# Reshaping a minibinder against a YdhG-like protein

The target is a YdhG-like domain-containing protein from a Gemmatimonadota bacterium.

Target sequence: MEIASIFTVTEQALYPWAVPCARRHAARSLTAIRAGAFRRRDLAAAGEVLMRKAKPTTVTEYINAAPKEAQKKLREMRAILKTVAPKATEALKWGSPVFAEKRILFAYTAFKSHLNFMATHPAMEPFKAELAAYRTGEDTIQLPYDKPLPKALIRKIAAFRVKQVRETDARWRY

Starting 66-residue minibinder: MDVRNMTIQDIIREMERNPDTPEDVFYAYVREHPDEAYALLAALRRENRRLYRAMRDFYRFVYGDL

Co-folded model of the target and the binder:
């Protein structure tokens, strides 16, 4: 028996794998999680080839799966971060693009109308005044697609994070 | 790590033992037990407020607003 999520479904995630599994959220019910063979049928149409969106395995695939307007901003974000950390590897982690060396440096996730940039709280702290124009979490900055990316600010925050890792072996979290 | 049979308390201990990226443990658990994500966050809030704030923010980073 699958249980609907008790989390809100107002998420603007662009990708099926970034949405919590379907769960009942109307009424609370006890959970007996089955190893359900959840069918990943995203599309079925009479007379058409059945298509399923494959989970991307590379950052390029991740970006190409986004709407065209989001793709432009995601490519800009990727380019900025690549310039800051040219020797870092890029991979998908938690379904999201990350840049990493010994430690995870930073990450970003695409949503319908914005991307989230995860930079860590210590790397954001020196730039609090400049960040006042944006919605932020503890470690994240929300960057709407309908405004230019603050390229200099992103670069400064990312460079600060790289410096912390290099000089103090700063962990991603603790 | 096989999180299929781990309790929420087991998960919290594993997250505390992974000071680098507790997100790895959190994400693995939520993928395996999607209906327990809220319960895990609630347990974290009671037991480790710093980790709770980090994982709440991480949840929003991956899945969107709560």
């Amino acid at each position: 028996m699958e249980i609907a999520s008790i989390f809100t479904v107002t998420e603007q995630a662009l990708y099926p794998w970034a949405v919590p599994c379907a769960r009942r959220h109307a009424a609370r019910s006890l959970t007996a999680i089955r190893a359900g063979a959840f069918r990943r049928r995203d599309l079925a149409a009479a007379g058409e080839v059945l298509m399923r969106k494959a989970k991307p395995t590379t950052v390029t695939e991740y970006i190409n799966a986004a709407p065209k307007e989001a793709q432009k901003k995601l490519r800009e974000m990727r380019a900025i971060l690549k310039t800051v950390a040219p020797k870092a590897t890029e991979a998908l982690k938690w379904g999201s693009p990350v840049f990493a060396e010994k430690r995870i440096l930073f990450a970003y996730t695409a949503f319908k109308s914005h991307l989230n940039f995860m930079a860590t709280h210590p790397a954001m702290e020196p730039f609090k005044a400049e960040l006042a124009a944006y919605r932020t979490g503890e470690d994240t900055i929300q960057l709407p697609y309908d405004k230019p990316l603050p390229k200099a600010l992103i670069r400064k925050i990312a460079a600060f994070r790289v410096k912390q890792v290099r000089e103090t072996d700063a962990r991603w979290r603790y | 790590m096989d999180v299929r049979n781990m309790t929420i308390q087991d998960i919290i201990r594993e997250m505390e033992r992974n000071p680098d990226t507790p997100e790895d443990v959190f994400y693995a658990y939520v993928r395996e037990h999607p209906d327990e994500a809220y319960a895990l966050l609630a347990a974290l809030r009671r037991e480790n407020r710093r980790l709770y704030r980090a994982m709440r923010d991480f949840y929003r980073f991956v899945y969107g607003d709560l």

The site spans target strands carrying Lys93, Asn116, Met118 and Thr140, together with loops around Trp94, Glu138 and Arg173. All structures and changes in binding described here come from computation, not experiment. Each trial makes one replacement in the parent sequence, meaning the best design so far.

## Trial 1: P34V

Binder Pro34, in helix 3, rests against target Cys21. Is P34V predicted to enhance binding?

Prediction: No, it greatly reduces modelled binding, and Pro34 stays. The variant cannot be placed reliably on the target. Proline's restricted backbone may help set the start of this helix.

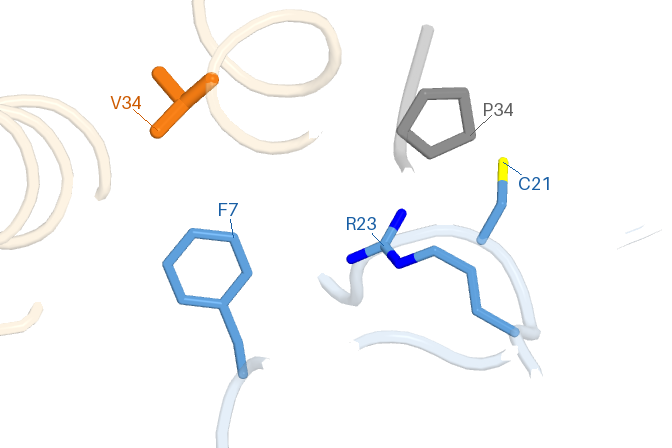
P34V overlaid on the parent's pose, with the old side chain gray, the new one orange, and target Phe7, Cys21 and Arg23 blue. Only one of the repeated predictions is pictured each time, with dashes for its possible hydrogen bonds; some don't hold up in repeat predictions, and the text doesn't count them.

## Trial 2: Y63F

Binder Tyr63, in helix 4, touches target Ala18 and Pro20. A colleague expects Y63F to bind more poorly than the parent sequence. Do you agree?

Prediction: No, it is expected to bind more strongly, and Y63F is carried forward. Phe63 keeps both contacts and adds target Val19. Removing the hydroxyl probably suits this nonpolar patch.

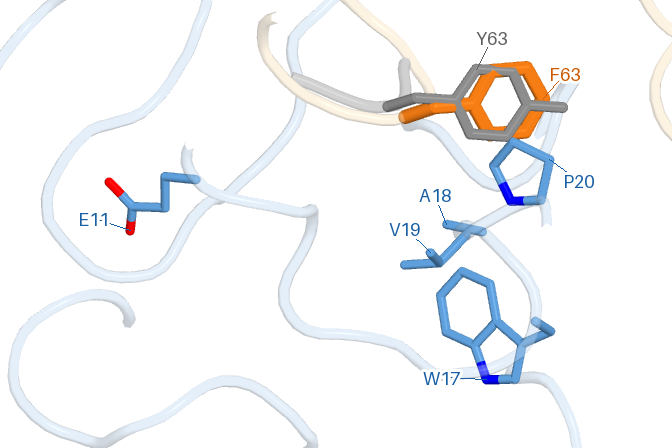
Y63F beside target Ala18, Val19 and Pro20.

## Trial 3: D65V

Binder Asp65, in the terminal loop, forms a salt bridge with target Arg135 and a hydrogen bond to target Gln142. Label D65V as gain, loss or neutral for predicted binding.

Prediction: Loss, so Asp65 stays. Valine only grazes target Val9. Its nonpolar side chain can make neither of aspartate's interactions, which likely explains the decline.

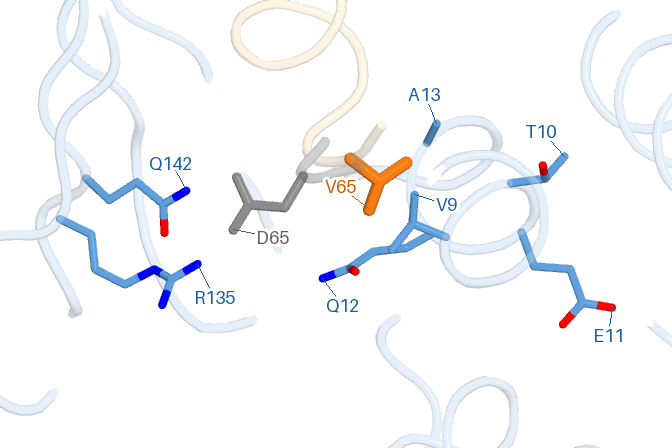
D65V with target Val9, Arg135 and Gln142.

## Trial 4: Y59F

Binder Tyr59, in helix 4, lies against target Pro20. Is Y59F likely to strengthen binding?

Prediction: No, it is predicted to weaken binding sharply, and Tyr59 stays. In a shifted pose, Phe59 meets target Phe38. The binder gains a hydrogen bond to the backbone of target Tyr174, but loses packing against Trp172 and Pro20 and the salt bridge to Arg135. This rearrangement may be the cost, though the contacts do not show why the hydroxyl matters.

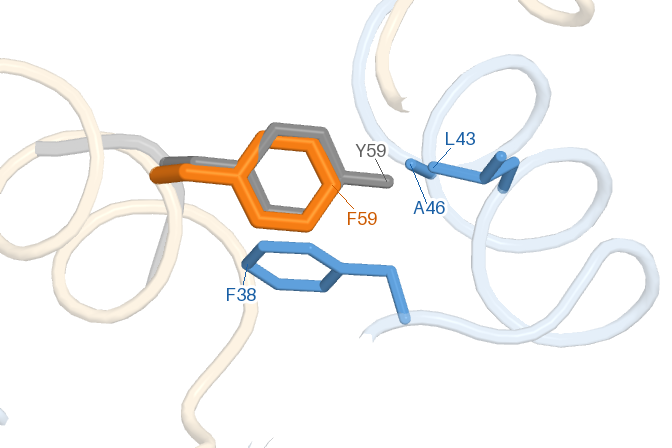
Y59F in the variant's pose, with target Phe38, Leu43 and Ala46.

## Trial 5: F63I

Binder Phe63 covers target Ala18, Val19 and Pro20. Does F63I enhance modelled binding?

Prediction: No, modelled binding falls steeply, and Phe63 stays. The binder moves, with Ile63 touching target Gln12 and Ala13 and making a backbone hydrogen bond to Gln12. Binder Thr21 leaves target Trp172. A flat ring seems to fit here better than a branched side chain.

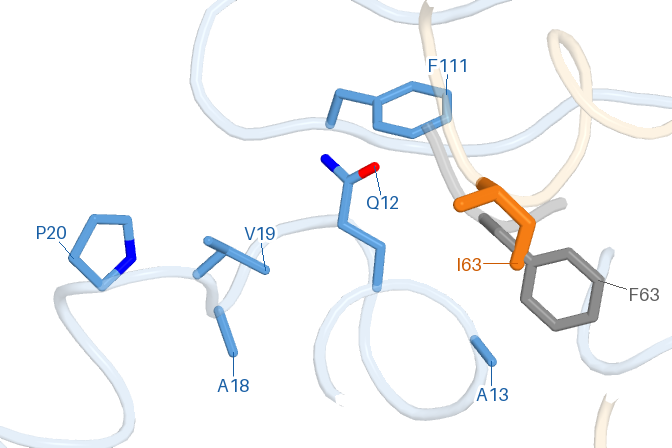
F63I with target Gln12, Ala13, Ala18, Val19 and Pro20.

## Trial 6: D65N

Binder Asp65 pairs with target Arg135 and hydrogen-bonds to target Gln142. Is it true, as a colleague expects, that D65N binds more poorly?

Prediction: Yes, computed binding is far weaker, and Asp65 stays. Asparagine only brushes Gln142, and the altered pose loses packing against target Glu138 and Pro20. Since asparagine is nearly aspartate's size, this result and D65V suggest that the negative charge matters.

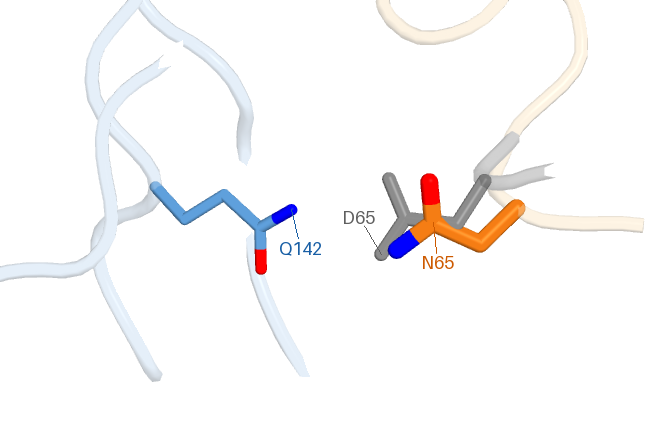
D65N in the variant's pose, with target Gln142.

## Trial 7: R60W

Binder Arg60, in helix 4, makes only glancing contact with target Ile6, Phe111 and Asn116. Is R60W a predicted gain, a loss or neutral?

Prediction: Gain, and R60W joins the parent sequence. Trp60 lies against target Arg135, Thr136, Gly137, Thr140 and Gln142, with a backbone hydrogen bond to Asn116. As the pose adjusts, binder Asp57 trades packing on target Thr140 for Asp139, and some packing on target Arg171 and Trp172 disappears. The broad indole probably covers surface that arginine left unused, while removing a positive charge near Arg135.

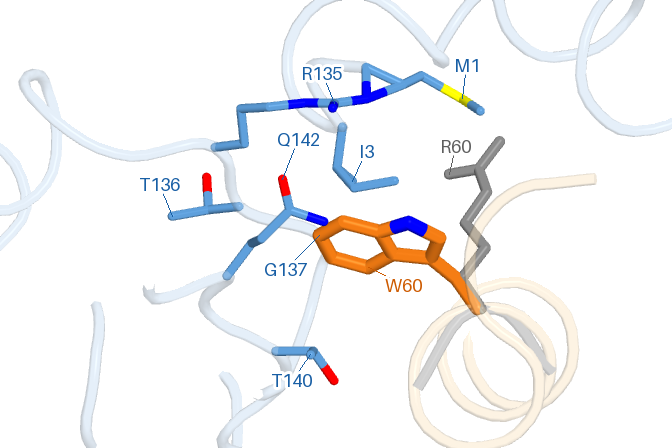
R60W in the variant's pose, with target Arg135, Thr136, Gly137, Thr140 and Gln142.

## Trial 8: Y38I

Binder Tyr38, in helix 3, now sits against target Trp17. Is Y38I likely to strengthen binding?

Prediction: No, it is expected to weaken binding severely, and Tyr38 stays. No dependable bound arrangement emerges. The ring may support the interface, the binder's own fold, or both.

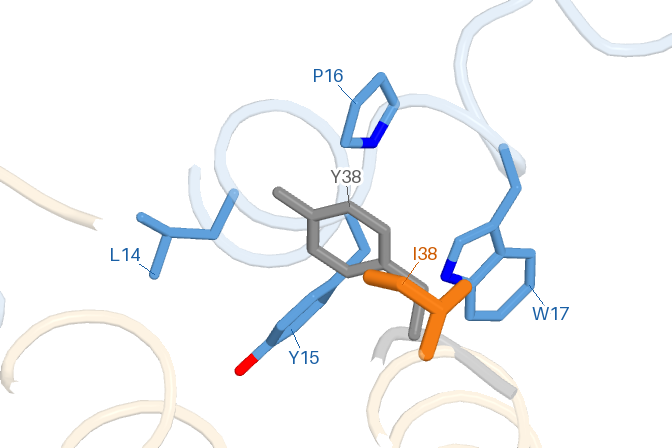
Y38I overlaid on the parent's pose, with target Leu14, Tyr15, Pro16 and Trp17.

## Trial 9: R31Y

Binder Arg31, in helix 2, lies near another positive charge, target Lys55. Does R31Y enhance predicted binding?

Prediction: No, predicted binding is essentially unaltered, and Arg31 stays. The pose changes, and tyrosine finds no lasting target partner. The repulsion it removes is perhaps minor.

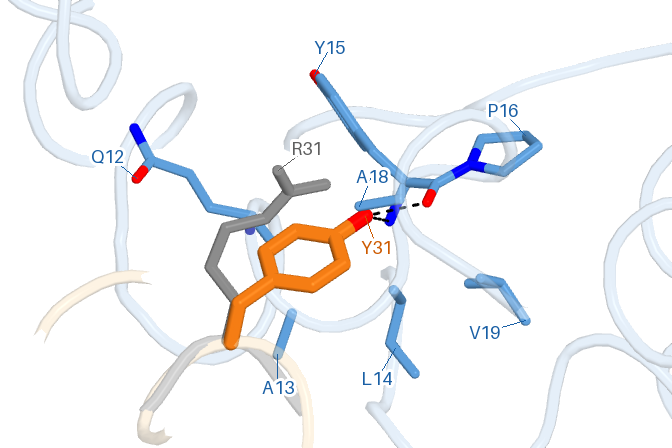
R31Y in the variant's pose, with target Gln12, Tyr15 and Val19.

## Trial 10: V62R

Binder Val62, in helix 4, leans on target Trp94. A colleague predicts poorer binding for V62R. What is your opinion?

Prediction: On the contrary, modelled binding is stronger, and V62R is carried forward. The binder repositions, and Arg62 hydrogen-bonds to the backbone of Trp94. Arginine's long side chain likely reaches a polar group that valine cannot engage.

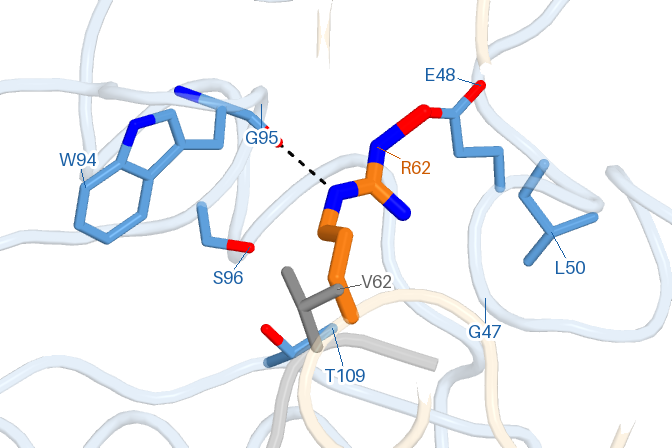
V62R with target Trp94, Gly95 and Ser96.

## Trial 11: D57L

Binder Asp57, in helix 4, nestles against target Gly137, Glu138 and Asp139. It hydrogen-bonds to the backbone of the latter two and to target Thr140, though it shares a negative charge with nearby Asp139. Label D57L as gain, loss or neutral for predicted binding.

Prediction: Loss, so Asp57 stays. Leucine still touches Glu138 and Asp139 but makes no hydrogen bonds to them. Binder Phe61 gains contact with target Trp94, while binder Phe58 and Trp60 lose target Met118 and Gly137, respectively. Aspartate's hydrogen bonds apparently outweigh its charge repulsion.

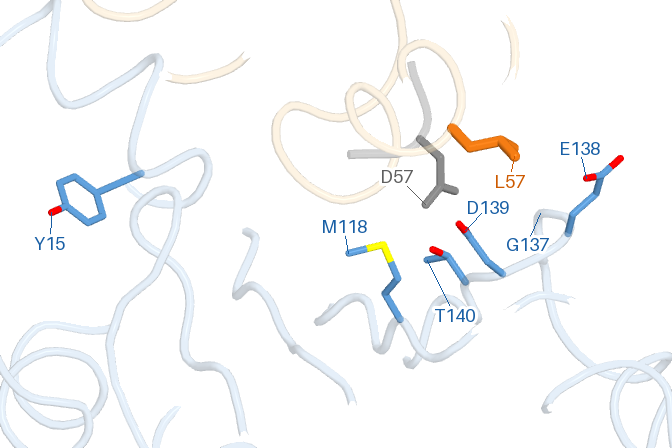
D57L with target Gly137, Glu138, Asp139 and Thr140.

## Trial 12: R56K

Binder Arg56, in helix 4, just reaches target Glu138. Is R56K likely to strengthen binding?

Prediction: No, it is expected to be neutral, and Arg56 stays. Lysine has no persistent target contact, but it keeps the charge, and there is probably little interaction to lose.

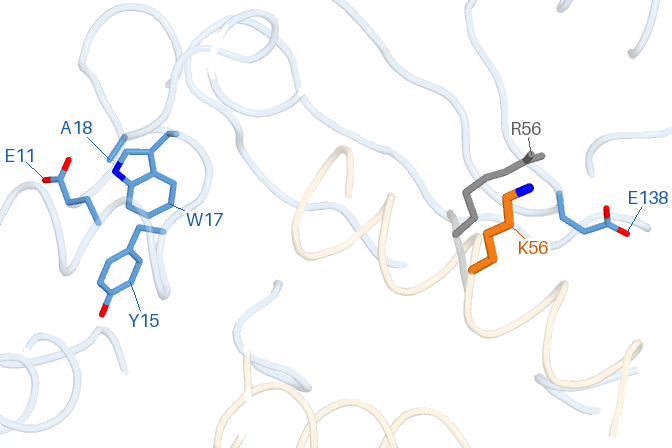
R56K with target Glu11, Tyr15 and Glu138.

## Trial 13: E36N

Binder Glu36, in helix 3, has no consistent partner on the target. Does E36N enhance computed binding?

Prediction: No, computed binding is about the same, and Glu36 stays. Although the pose moves, asparagine also finds no partner, suggesting a position outside the interface.

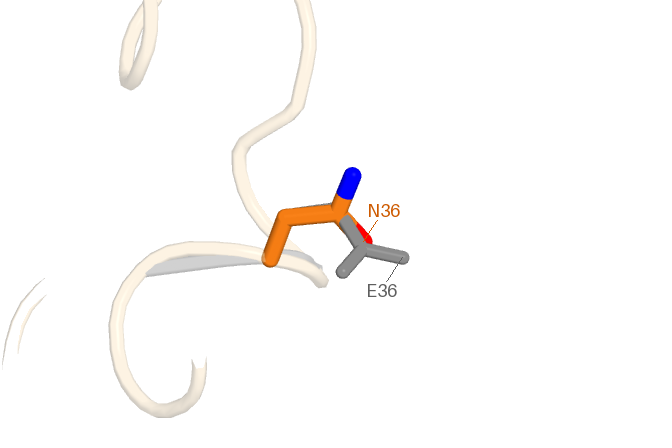
E36N in the variant's pose, with no target residue near enough to draw.

## Trial 14: R50W

Binder Arg50, in helix 4, lightly touches target Tyr174. A colleague expects R50W to bind more poorly. Is that so?

Prediction: No, modelled binding is comparable, and Arg50 stays. Tryptophan likewise only skims Tyr174. A large ring presumably adds little unless it lies closely against the target.

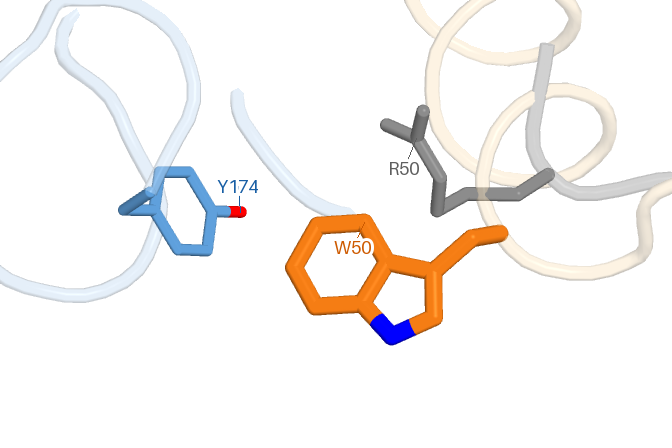
R50W beside target Tyr174.

## Trial 15: E36L

Binder Glu36 still makes no stable target contact. Label E36L as gain, loss or neutral for predicted binding.

Prediction: Neutral, and the parent sequence is unchanged. The pose shifts without leucine engaging the target. Acidic, polar and nonpolar residues fare alike here, probably because none joins the interface.

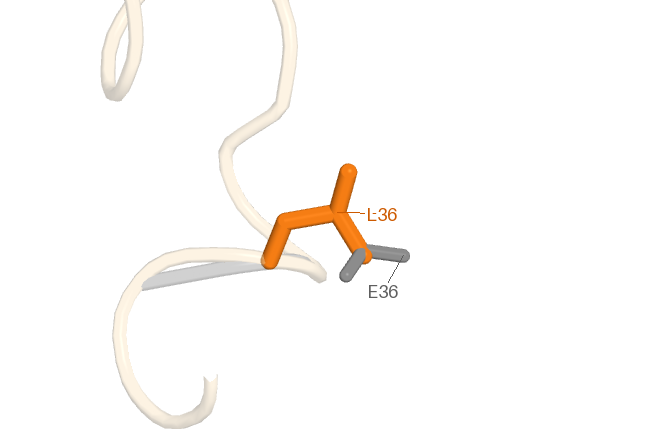
E36L in the variant's pose, with no target residue within drawing range.

## Trial 16: Y27L

Binder Tyr27, in helix 2, presses against target Trp94 and hydrogen-bonds to its backbone. Is Y27L likely to strengthen binding?

Prediction: No, it is predicted to weaken binding, and Tyr27 stays. Leucine keeps the packing but lacks the hydrogen bond, a plausible cause. In the shifted pose, binder Arg62 adds packing against Trp94, while binder Phe58 leaves target Met118 and binder Arg31 moves away from target Lys55.

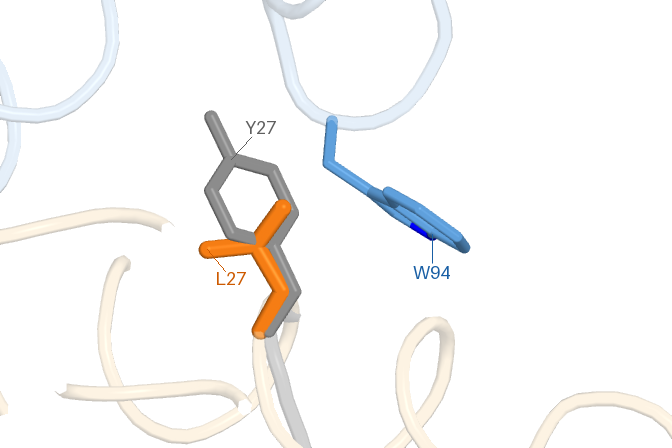
Y27L in the variant's pose, with target Trp94.

## Trial 17: F58I

Binder Phe58, in helix 4, contacts target Trp94 and Met118. Does F58I enhance predicted binding?

Prediction: No, predicted binding drops greatly, and Phe58 stays. Isoleucine keeps both partners and adds target Arg173. The pose changes, bringing binder Tyr52 and Phe61 onto target Glu11 and Trp94, but costing binder Pro22 and Asp57 their packing on target Arg173 and Glu138. These exchanges do not readily explain so large a loss; ring shape may matter.

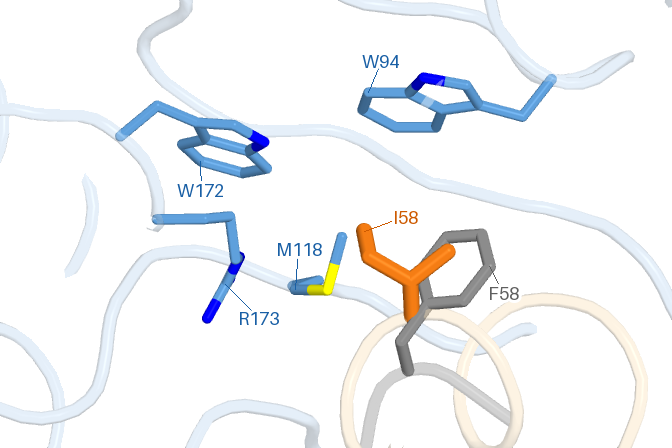
F58I with target Trp94, Met118, Trp172 and Arg173.

## Trial 18: M55Q

Binder Met55, in helix 4, scarcely reaches target Arg173. A colleague predicts that M55Q binds more poorly. Would you agree?

Prediction: Yes, it is expected to bind far more poorly, and Met55 stays. The variant has no reliable placement on the target. So slight a contact hardly accounts for this, and methionine may instead support the binder's hydrophobic core.

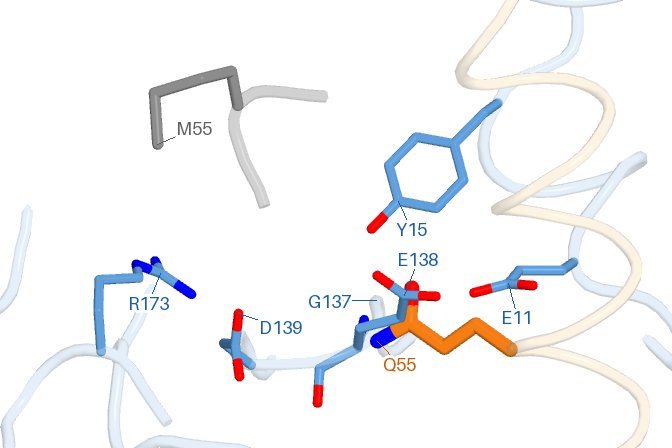
M55Q overlaid on the parent's pose, with target Glu138, Asp139 and Arg173.

## What this target wants from a binder

The best design combines Y63F, R60W and V62R. It is predicted to bind far better than the starting design, with a confidently modelled interface.

Final sequence: MDVRNMTIQDIIREMERNPDTPEDVFYAYVREHPDEAYALLAALRRENRRLYRAMRDFYWFRFGDL

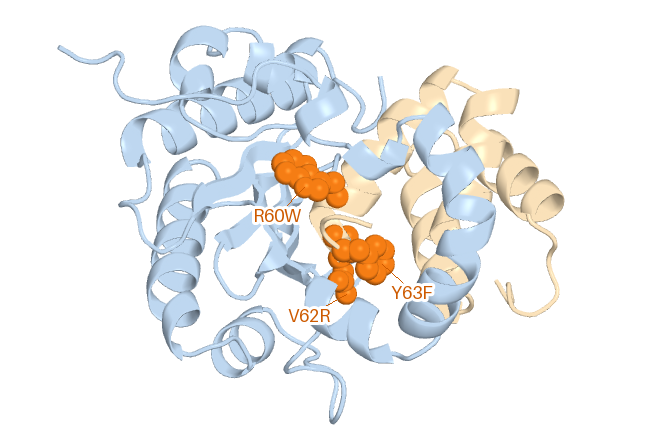
The final complex, with the target pale blue, the binder pale orange and side chains that differ from the start as orange spheres.

The predictions favor an aromatic face on binder helix 4: Phe58 against target Trp94 and Met118, Trp60 along the target's Arg135 loop, and Phe61 across the target strands. They also favor well-placed polar groups. Binder Tyr27 and Arg62 hydrogen-bond to the backbone of target Trp94, binder Asp57 to the target's Glu138 loop, and binder Asp65 pairs with target Arg135. Binder Asp20, Glu23 and Asp24 form salt bridges with target Arg171, Arg173 and Lys93, respectively, although these three and Phe61 are untested by replacement.

The predictions also favor binder Pro34, Tyr38, Met55, Tyr59 and Phe63, for less certain reasons. Contacts with the target's N-terminal region vary between models, and Phe63 has no steady contact in the final complex. The replacements tried at binder positions 31, 36, 50 and 56 make little difference.

The changes to avoid, according to the predictions, are exchanging the binder's rings at 27, 38, 58 or 63 for aliphatic side chains, removing its aspartates at 57 or 65, and assuming that a small edit such as dropping a hydroxyl has the same effect everywhere.